Student: The target is the arsenic resistance N-acetyltransferase ArsN2, from Sporomusaceae.

Target sequence: MHPASPDDLSDIKSLLTGNGLPTDGIAEHLSNFLTADKNGVVGIIGLELSERDALLRSLAVSGDWRKRGLGSTLITQALEMARQMGAITAYLLTNTAEQFVTRWGFTPIDRNEIPANLLKNSALAASCPTSSTCMQKNL

Starting binder sequence: SLEKLFEFLKALYESGSEEGFKKVEKILEILRKRLDYLRKQGEKGKKKFKKYQKFMQRAYKIYLRFKEKREKEKN

Computed backbone of the complex, before any changes:
Amino acid sequence: MHPASPDDLSDIKSLLTGNGLPTDGIAEHLSNFLTADKNGVVGIIGLELSERDALLRSLAVSGDWRKRGLGSTLITQALEMARQMGAITAYLLTNTAEQFVTRWGFTPIDRNEIPANLLKNSALAASCPTSSTCMQKNL
Amino acid sequence: SLEKLFEFLKALYESGSEEGFKKVEKILEILRKRLDYLRKQGEKGKKKFKKYQKFMQRAYKIYLRFKEKREKEKN
Repeated sequence: MHPASPDDLSDIKSLLTGNGLPTDGIAEHLSNFLTADKNGVVGIIGLELSERDALLRSLAVSGDWRKRGLGSTLITQALEMARQMGAITAYLLTNTAEQFVTRWGFTPIDRNEIPANLLKNSALAASCPTSSTCMQKNL
Repeated sequence: SLEKLFEFLKALYESGSEEGFKKVEKILEILRKRLDYLRKQGEKGKKKFKKYQKFMQRAYKIYLRFKEKREKEKN
């Protein structure tokens, strides 16, 4: 896995669109994303930091690569990166992955428990309806 | 001195050596311990924490590219 680059942008947009995820603002925040490559980008996850807090977002895996552990690898690597950056709490927003992420110790929280600075910057990624489930994990 | 450290990390990456990779890993560990210390300083450490966290983000990207380069060369 490696940081996303401008050369990956078209592949990233296609992957996100294929997973029903928004693509607005991705170009401005490429440095916040990690990608997995096989023949092109087959997986992506976003990581945003605000001091001791991290937000994981925009997890997407190509259909050809689903159920091969790539989603687990992406989450594990993003959590490790967050720890290395000095974060002690990780958050995520999801409509569809709630049960999947509980394996990493994420538990539901109210949206108002997410640090406001983290959500303010995350709004640029424009990922989600207000109905998204908010999750938290201590790192 | 962080600028010198970054150039050193880039040089280790360019070398491609196993010893170079282990040095990058050790440097990241030292930086992580520095971040933990600054975080525990609370408000007094906040400015330096932000500075070192931004540096750590740049340094970690070198580590990821180096790690991937090593994996490709094994195949």

All structures and binding outcomes here are computed from modelled complexes, not measured.

The first candidate changes Y to R at position 60, in the binder's third helix, where tyrosine rests on target M81, Q84 and M85. True or false: it binds about as well as the starting design?

Tutor: False; predicted binding is far worse, with no reliable placement on the target. A charged arginine probably suits this methionine-rich helix less than an aromatic ring does.

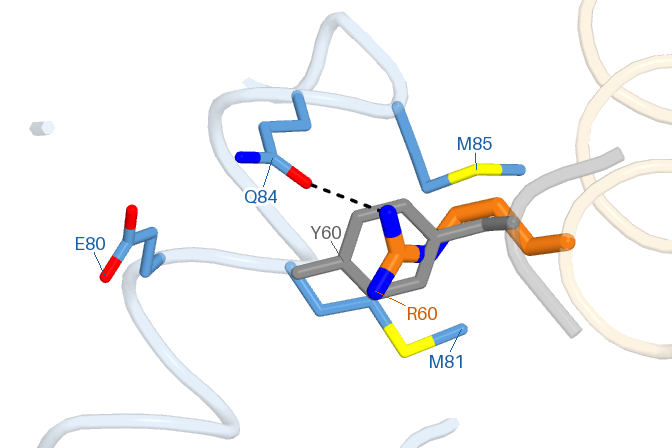
Y to R at position 60 near target M81, Q84 and M85, with the old side chain gray, the new one orange and target residues blue. These views use one predicted model apiece and draw its polar contacts as dashes; the text follows the consensus of the predictions, so the two can differ.

Student: Binder K46 forms a salt bridge with target E51, while F49 lies against E51 and G86. Do K to H at position 46 and F to V at position 49 give a firmer hold?

Tutor: No, a far weaker one is predicted, and docking becomes uncertain. Histidine is mostly uncharged and valine covers less surface, so either could be responsible.

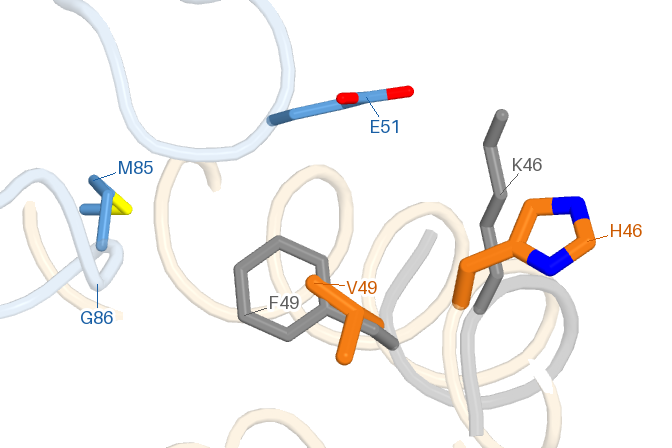
K to H at position 46 and F to V at position 49, near target E51 and G86.

Student: Would E to Y at position 68, which touches target H2, compromise the hold?

Tutor: Unlikely; the predicted hold stays about the same. Tyrosine still meets H2, and binder R65 gains contact with target P3, without evident benefit. The starting design remains the running best.

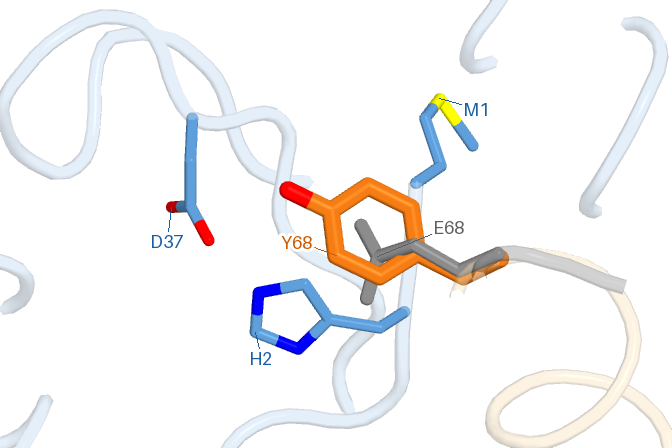
E to Y at position 68, near target M1, H2 and D37.

Student: Take F to Y at position 49, against target E51 and G86, with L to A at position 64, against target P3. My colleague expects poorer binding. Is that so?

Tutor: Yes, predicted binding is worse, with no dependable pose. The added hydroxyl may fit badly, or alanine may be too short to cover the proline.

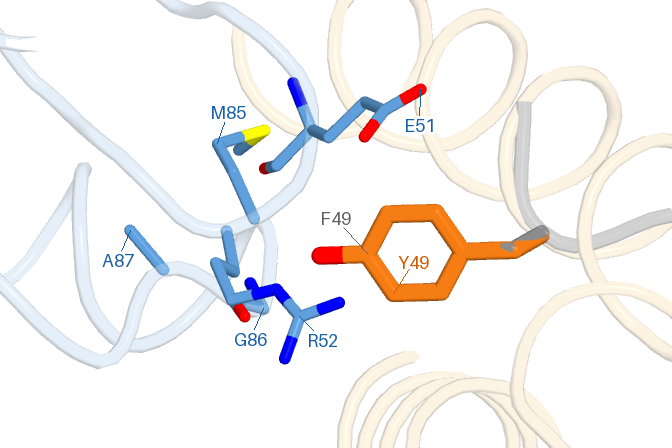
F to Y at position 49, laid onto the earlier pose, near target E51 and G86.

Student: Binder R39, in the second helix, touches target R52 and I88. Binder Q53 hydrogen-bonds to the backbone of target E51 and M85. Is R to H at position 39 with Q to N at position 53 favourable?

Tutor: No, it is predicted to be strongly unfavourable, leaving the pose unsettled. Both replacements are shorter and may not reach their partners, though their effects cannot be separated.

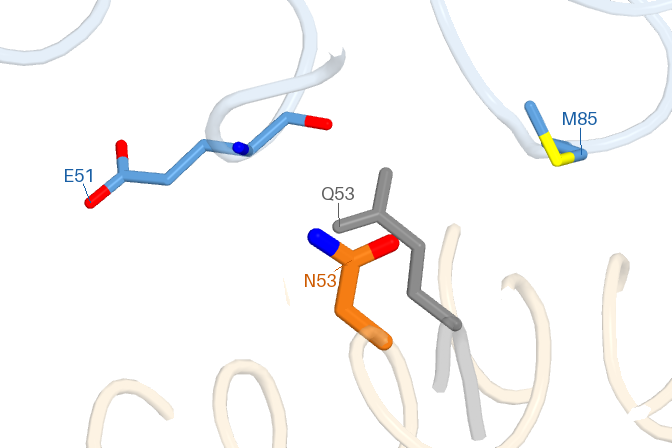
Q to N at position 53, near target E51 and M85.

Student: Say what Y to E at position 60 does, where the ring covers target M81, Q84 and M85.

Tutor: It greatly loosens the modelled interaction, and no convincing pose emerges. With both charges faring badly, this patch probably wants a largely nonpolar partner.

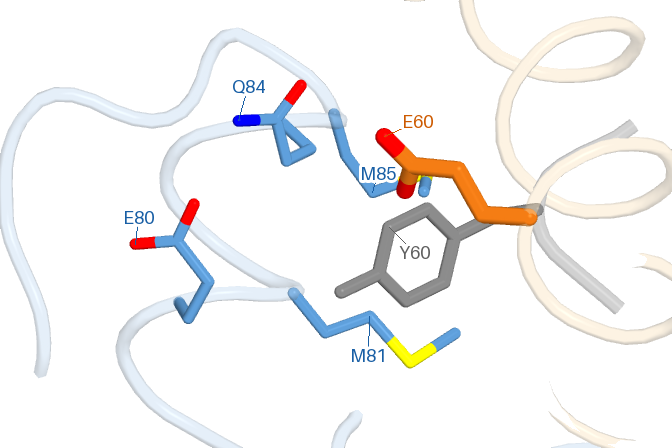
Y to E at position 60, laid onto the earlier pose, near target M81, Q84 and M85.

Student: Binder L35 and Y60 both touch target M85. True or false: L to F at position 35 with Y to W at position 60 binds about as well as the running best?

Tutor: False; predicted binding is far worse, and placement is unreliable. Two larger side chains may crowd M85, though either alone might do the damage.

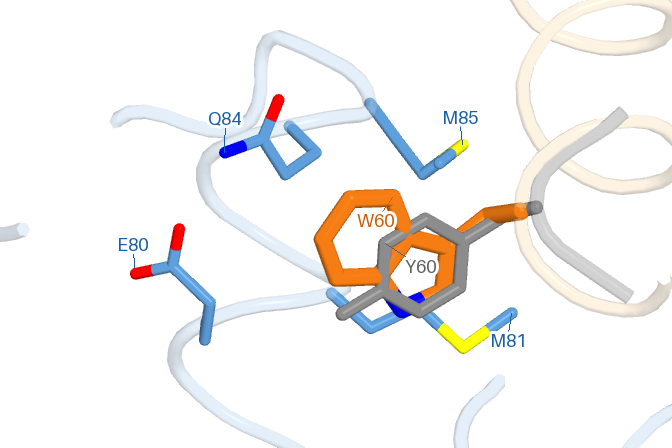
Y to W at position 60, near target M81, Q84 and M85.

Student: Does R to K at position 32, in the second helix against target Q84, make the hold firmer?

Tutor: Yes, the predicted hold is firmer, and this becomes the running best. Lysine keeps Q84 and also touches target R83. Its smaller charged tip may fit more easily beside that arginine.

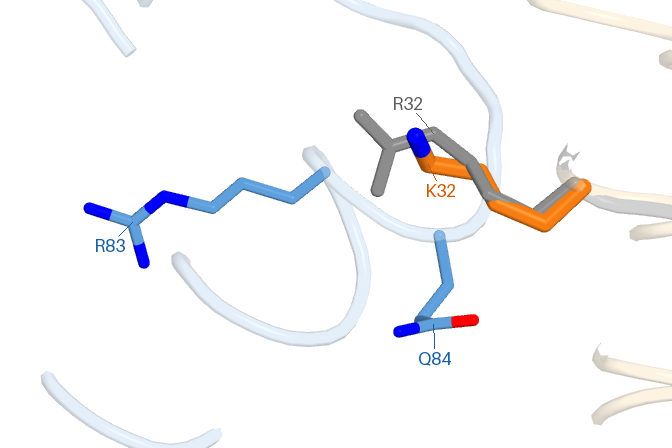
R to K at position 32, near target R83 and Q84.

Student: Would Q to L at position 57, which meets target L49 and M85, compromise the hold?

Tutor: Unlikely; the predicted hold tightens, so L57 joins K32 in the running best. Leucine keeps only the M85 contact, but probably suits that nonpolar surface better than an amide. Elsewhere, binder R39 gains a hydrogen bond to the backbone of target G86, and binder E68 no longer sits close to the like-charged target D37.

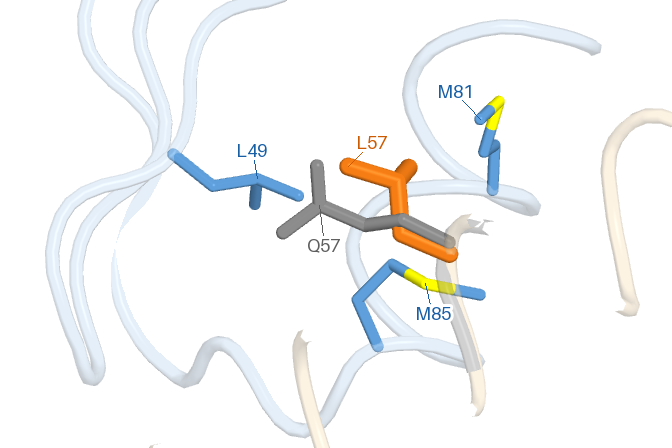
Q to L at position 57, near target L49, M81 and M85.

Student: Binder R39 now engages target R52, G86 and I88, while F49 touches target E51 and G86. My colleague expects R to L at position 39 with F to Y at position 49 to bind more poorly. Do you agree?

Tutor: Yes, predicted binding is far poorer, with no trustworthy pose. Leucine cannot make arginine's side-chain hydrogen bond, but Y49 has now appeared in two losing pairs, so both are suspect.

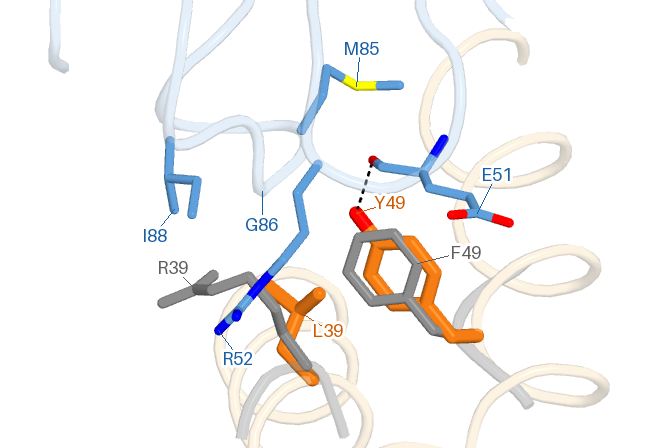
R to L at position 39 and F to Y at position 49, near target E51, R52, G86 and I88.

Student: Binder K61 touches target P3 and M81 and hydrogen-bonds to the backbone of target S31. Is K to R at position 61 favourable?

Tutor: It is predicted to be neutral, so lysine stays. Arginine keeps P3 and the backbone bond and adds another bond to S31, but loses M81. Those changes may cancel.

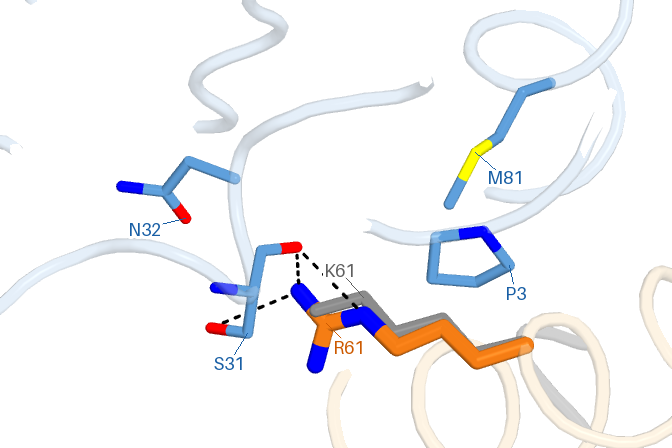
K to R at position 61, near target P3, S31 and M81.

Student: Say what K to M at position 32 does, where lysine lies against target R83 and Q84.

Tutor: It loosens the predicted interaction greatly, leaving the pose in doubt. Methionine is similar in length but uncharged, so a positive tip seems to matter, although the contacts don't show why.

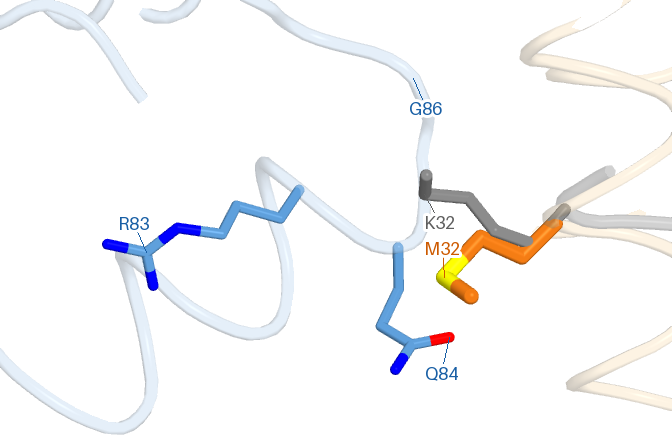
K to M at position 32, near target R83, Q84 and G86.

Student: Binder D36 only grazes target G86. True or false: D to K at position 36 leaves binding about equal?

Tutor: False; predicted binding is far worse, without a credible pose. So faint a contact doesn't explain that. Perhaps the aspartate steadies binder K32 and R39, which lysine would repel.

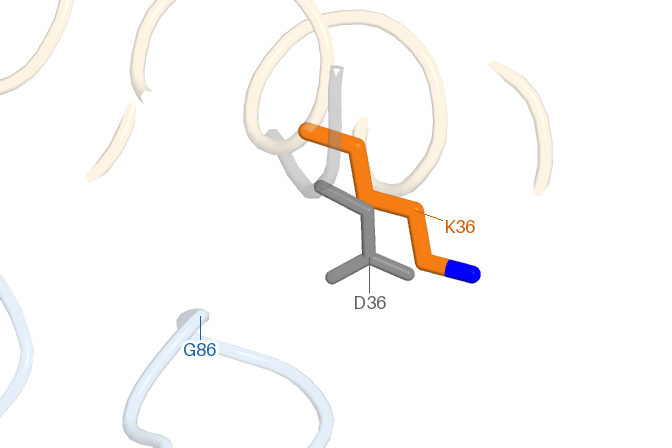
D to K at position 36, near target G86.

Student: Binder K46 pairs with target E51, and K61 meets target P3, S31 and M81. Do K to P at position 46 and K to M at position 61 give a firmer hold?

Tutor: No, the predicted hold is far weaker. P46 has no lasting contact, while M61 keeps P3 and M81 but drops the S31 bond. Binder K32 also loses target R83, and R39 its bond to target G86. Lost polar contacts could be the cause, as could proline distorting the helix.

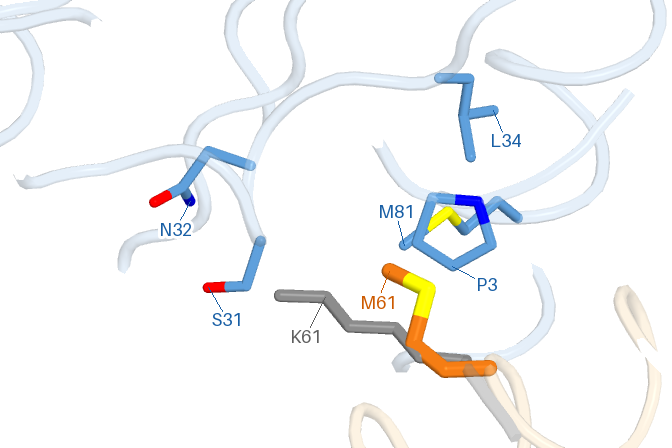
K to M at position 61, near target P3, S31 and M81.

Student: Would K to R at position 46, paired with target E51, and R to T at position 65, hydrogen-bonded to target H2 and P3, compromise the hold?

Tutor: Unlikely; the predicted hold is about the same, and neither is kept. R46 preserves the salt bridge, while T65 merely brushes P3. Binder K50 loses its bridge to E51, and L64 its P3 contact. Arginine thus seems acceptable at 46, and the bonds from R65 dispensable.

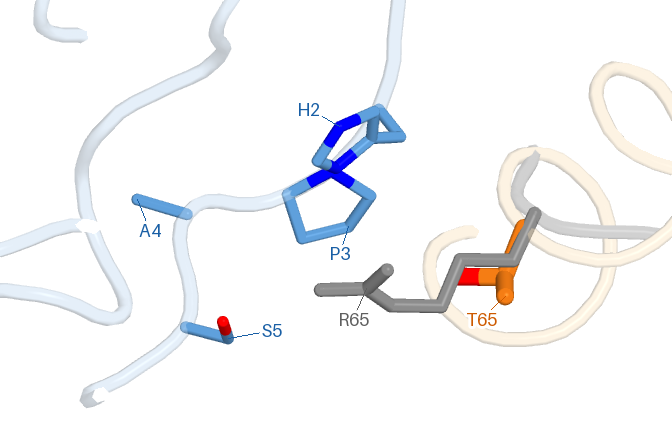
R to T at position 65, near target H2 and P3.

Student: Consider R to E at position 39, beside target R52, G86 and I88, with R to H at position 65, beside target H2 and P3. Is my colleague's forecast of poorer binding borne out?

Tutor: Yes, predicted binding is far poorer. E39 forms a salt bridge with R52, but H65 has no stable contact and the binder shifts. Binder K32, L35 and K46 lose their links to target R83, M85 and E51, respectively. One new charge pair apparently cannot repay those losses.

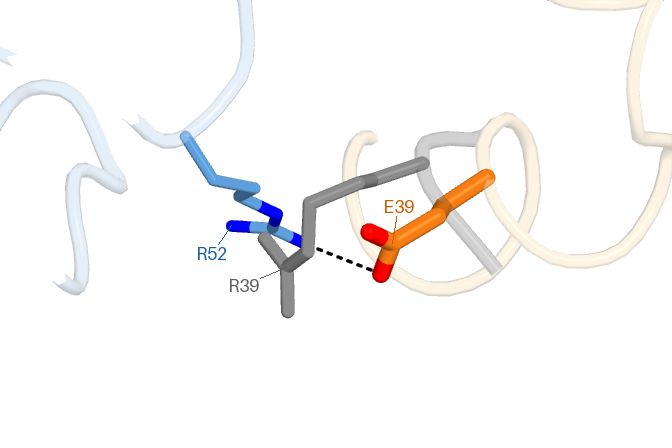
R to E at position 39 near target R52, with the old binder laid onto the new pose.

Student: Binder K46 and K50 both form salt bridges with target E51. Is K to N at position 46 with K to G at position 50 favourable?

Tutor: No, it is predicted to be very unfavourable. N46 hydrogen-bonds to target R52, but G50 makes no lasting contact, and the binder's links from K32 to target R83 and from R39 to target G86 disappear. E51 probably needs a positive partner, and glycine may also weaken the helix.

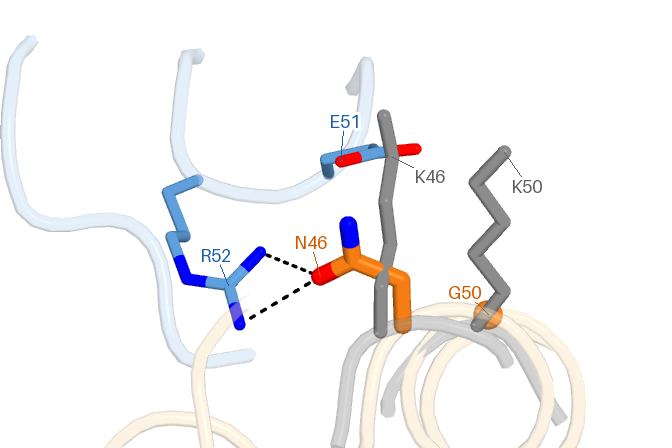
K to N at position 46 and K to G at position 50, near target E51 and R52.

Student: Binder K67 has no regular target contact, while E68 touches target H2 and hydrogen-bonds to the backbone of target M1. Say what K to R at position 67 with E to Y at position 68 does.

Tutor: It tightens the predicted interaction, and both enter the running best. R67 hydrogen-bonds to target Q77, while Y68 keeps H2 without the M1 bond. Tyrosine alone was neutral earlier, which hints at a role for arginine, but the background has changed since then.

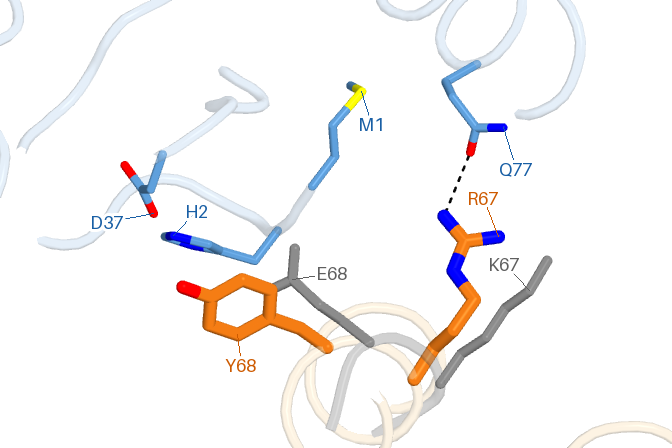
K to R at position 67 and E to Y at position 68, near target M1, H2 and Q77.

Student: True or false: Y to Q at position 68, where the ring lies against target H2, binds about as well as the running best?

Tutor: False; predicted binding is worse, so tyrosine stays. Glutamine still touches H2, but a ring may cover the histidine better. Tyrosine seems to contribute in this background, even though it brought no gain in the starting design.

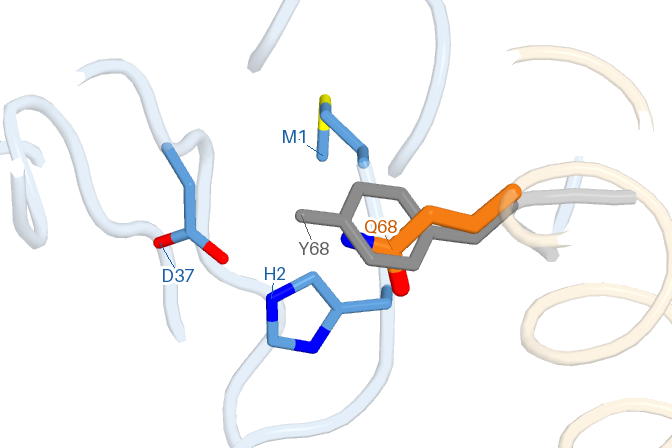
Y to Q at position 68, near target M1, H2 and D37.

Student: Which design is best overall, and what does this target want?

Tutor: The best carries K32, L57, R67 and Y68. It has a confidently modelled interface and is predicted to bind far better than the start.

Final sequence: SLEKLFEFLKALYESGSEEGFKKVEKILEILKKRLDYLRKQGEKGKKKFKKYQKFMLRAYKIYLRFRYKREKEKN

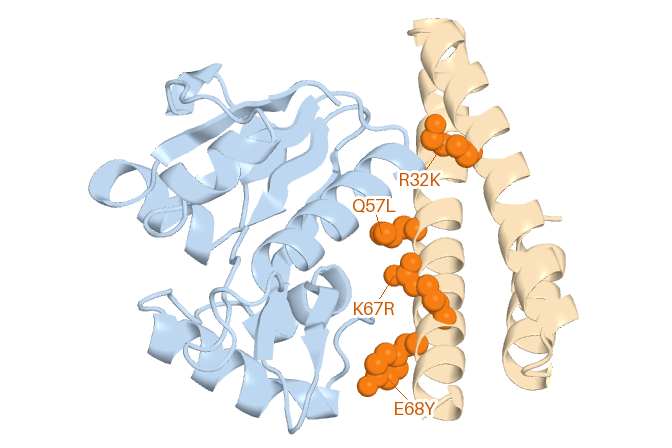
The whole final complex, with the target pale blue, the binder pale orange and side chains that differ from the start as orange spheres.

The predictions favor a largely nonpolar centre over target M81, Q84 and M85, with tyrosine at binder position 60 and leucine at 57, supported by L35 and M56. Around target E51, they favor positive side chains at 46 and 50, alongside F49 and the backbone-bonding Q53, although these are only ever changed in pairs.

Toward the edges, they favor binder K32 beside target R83 and Q84, D36 left in place, and R39 reaching the backbone of target G86. Binder position 61 takes lysine or arginine near target S31, with L64 covering target P3. R67 bonding to target Q77 and Y68 against target H2 do well together.

The predictions argue against charge at 60, methionine at 32, lysine at 36, enlarging 35 and 60 together, and stripping E51 of its positive partners. A new hydrogen bond or salt bridge does not by itself ensure better predicted binding, especially when established contacts are lost.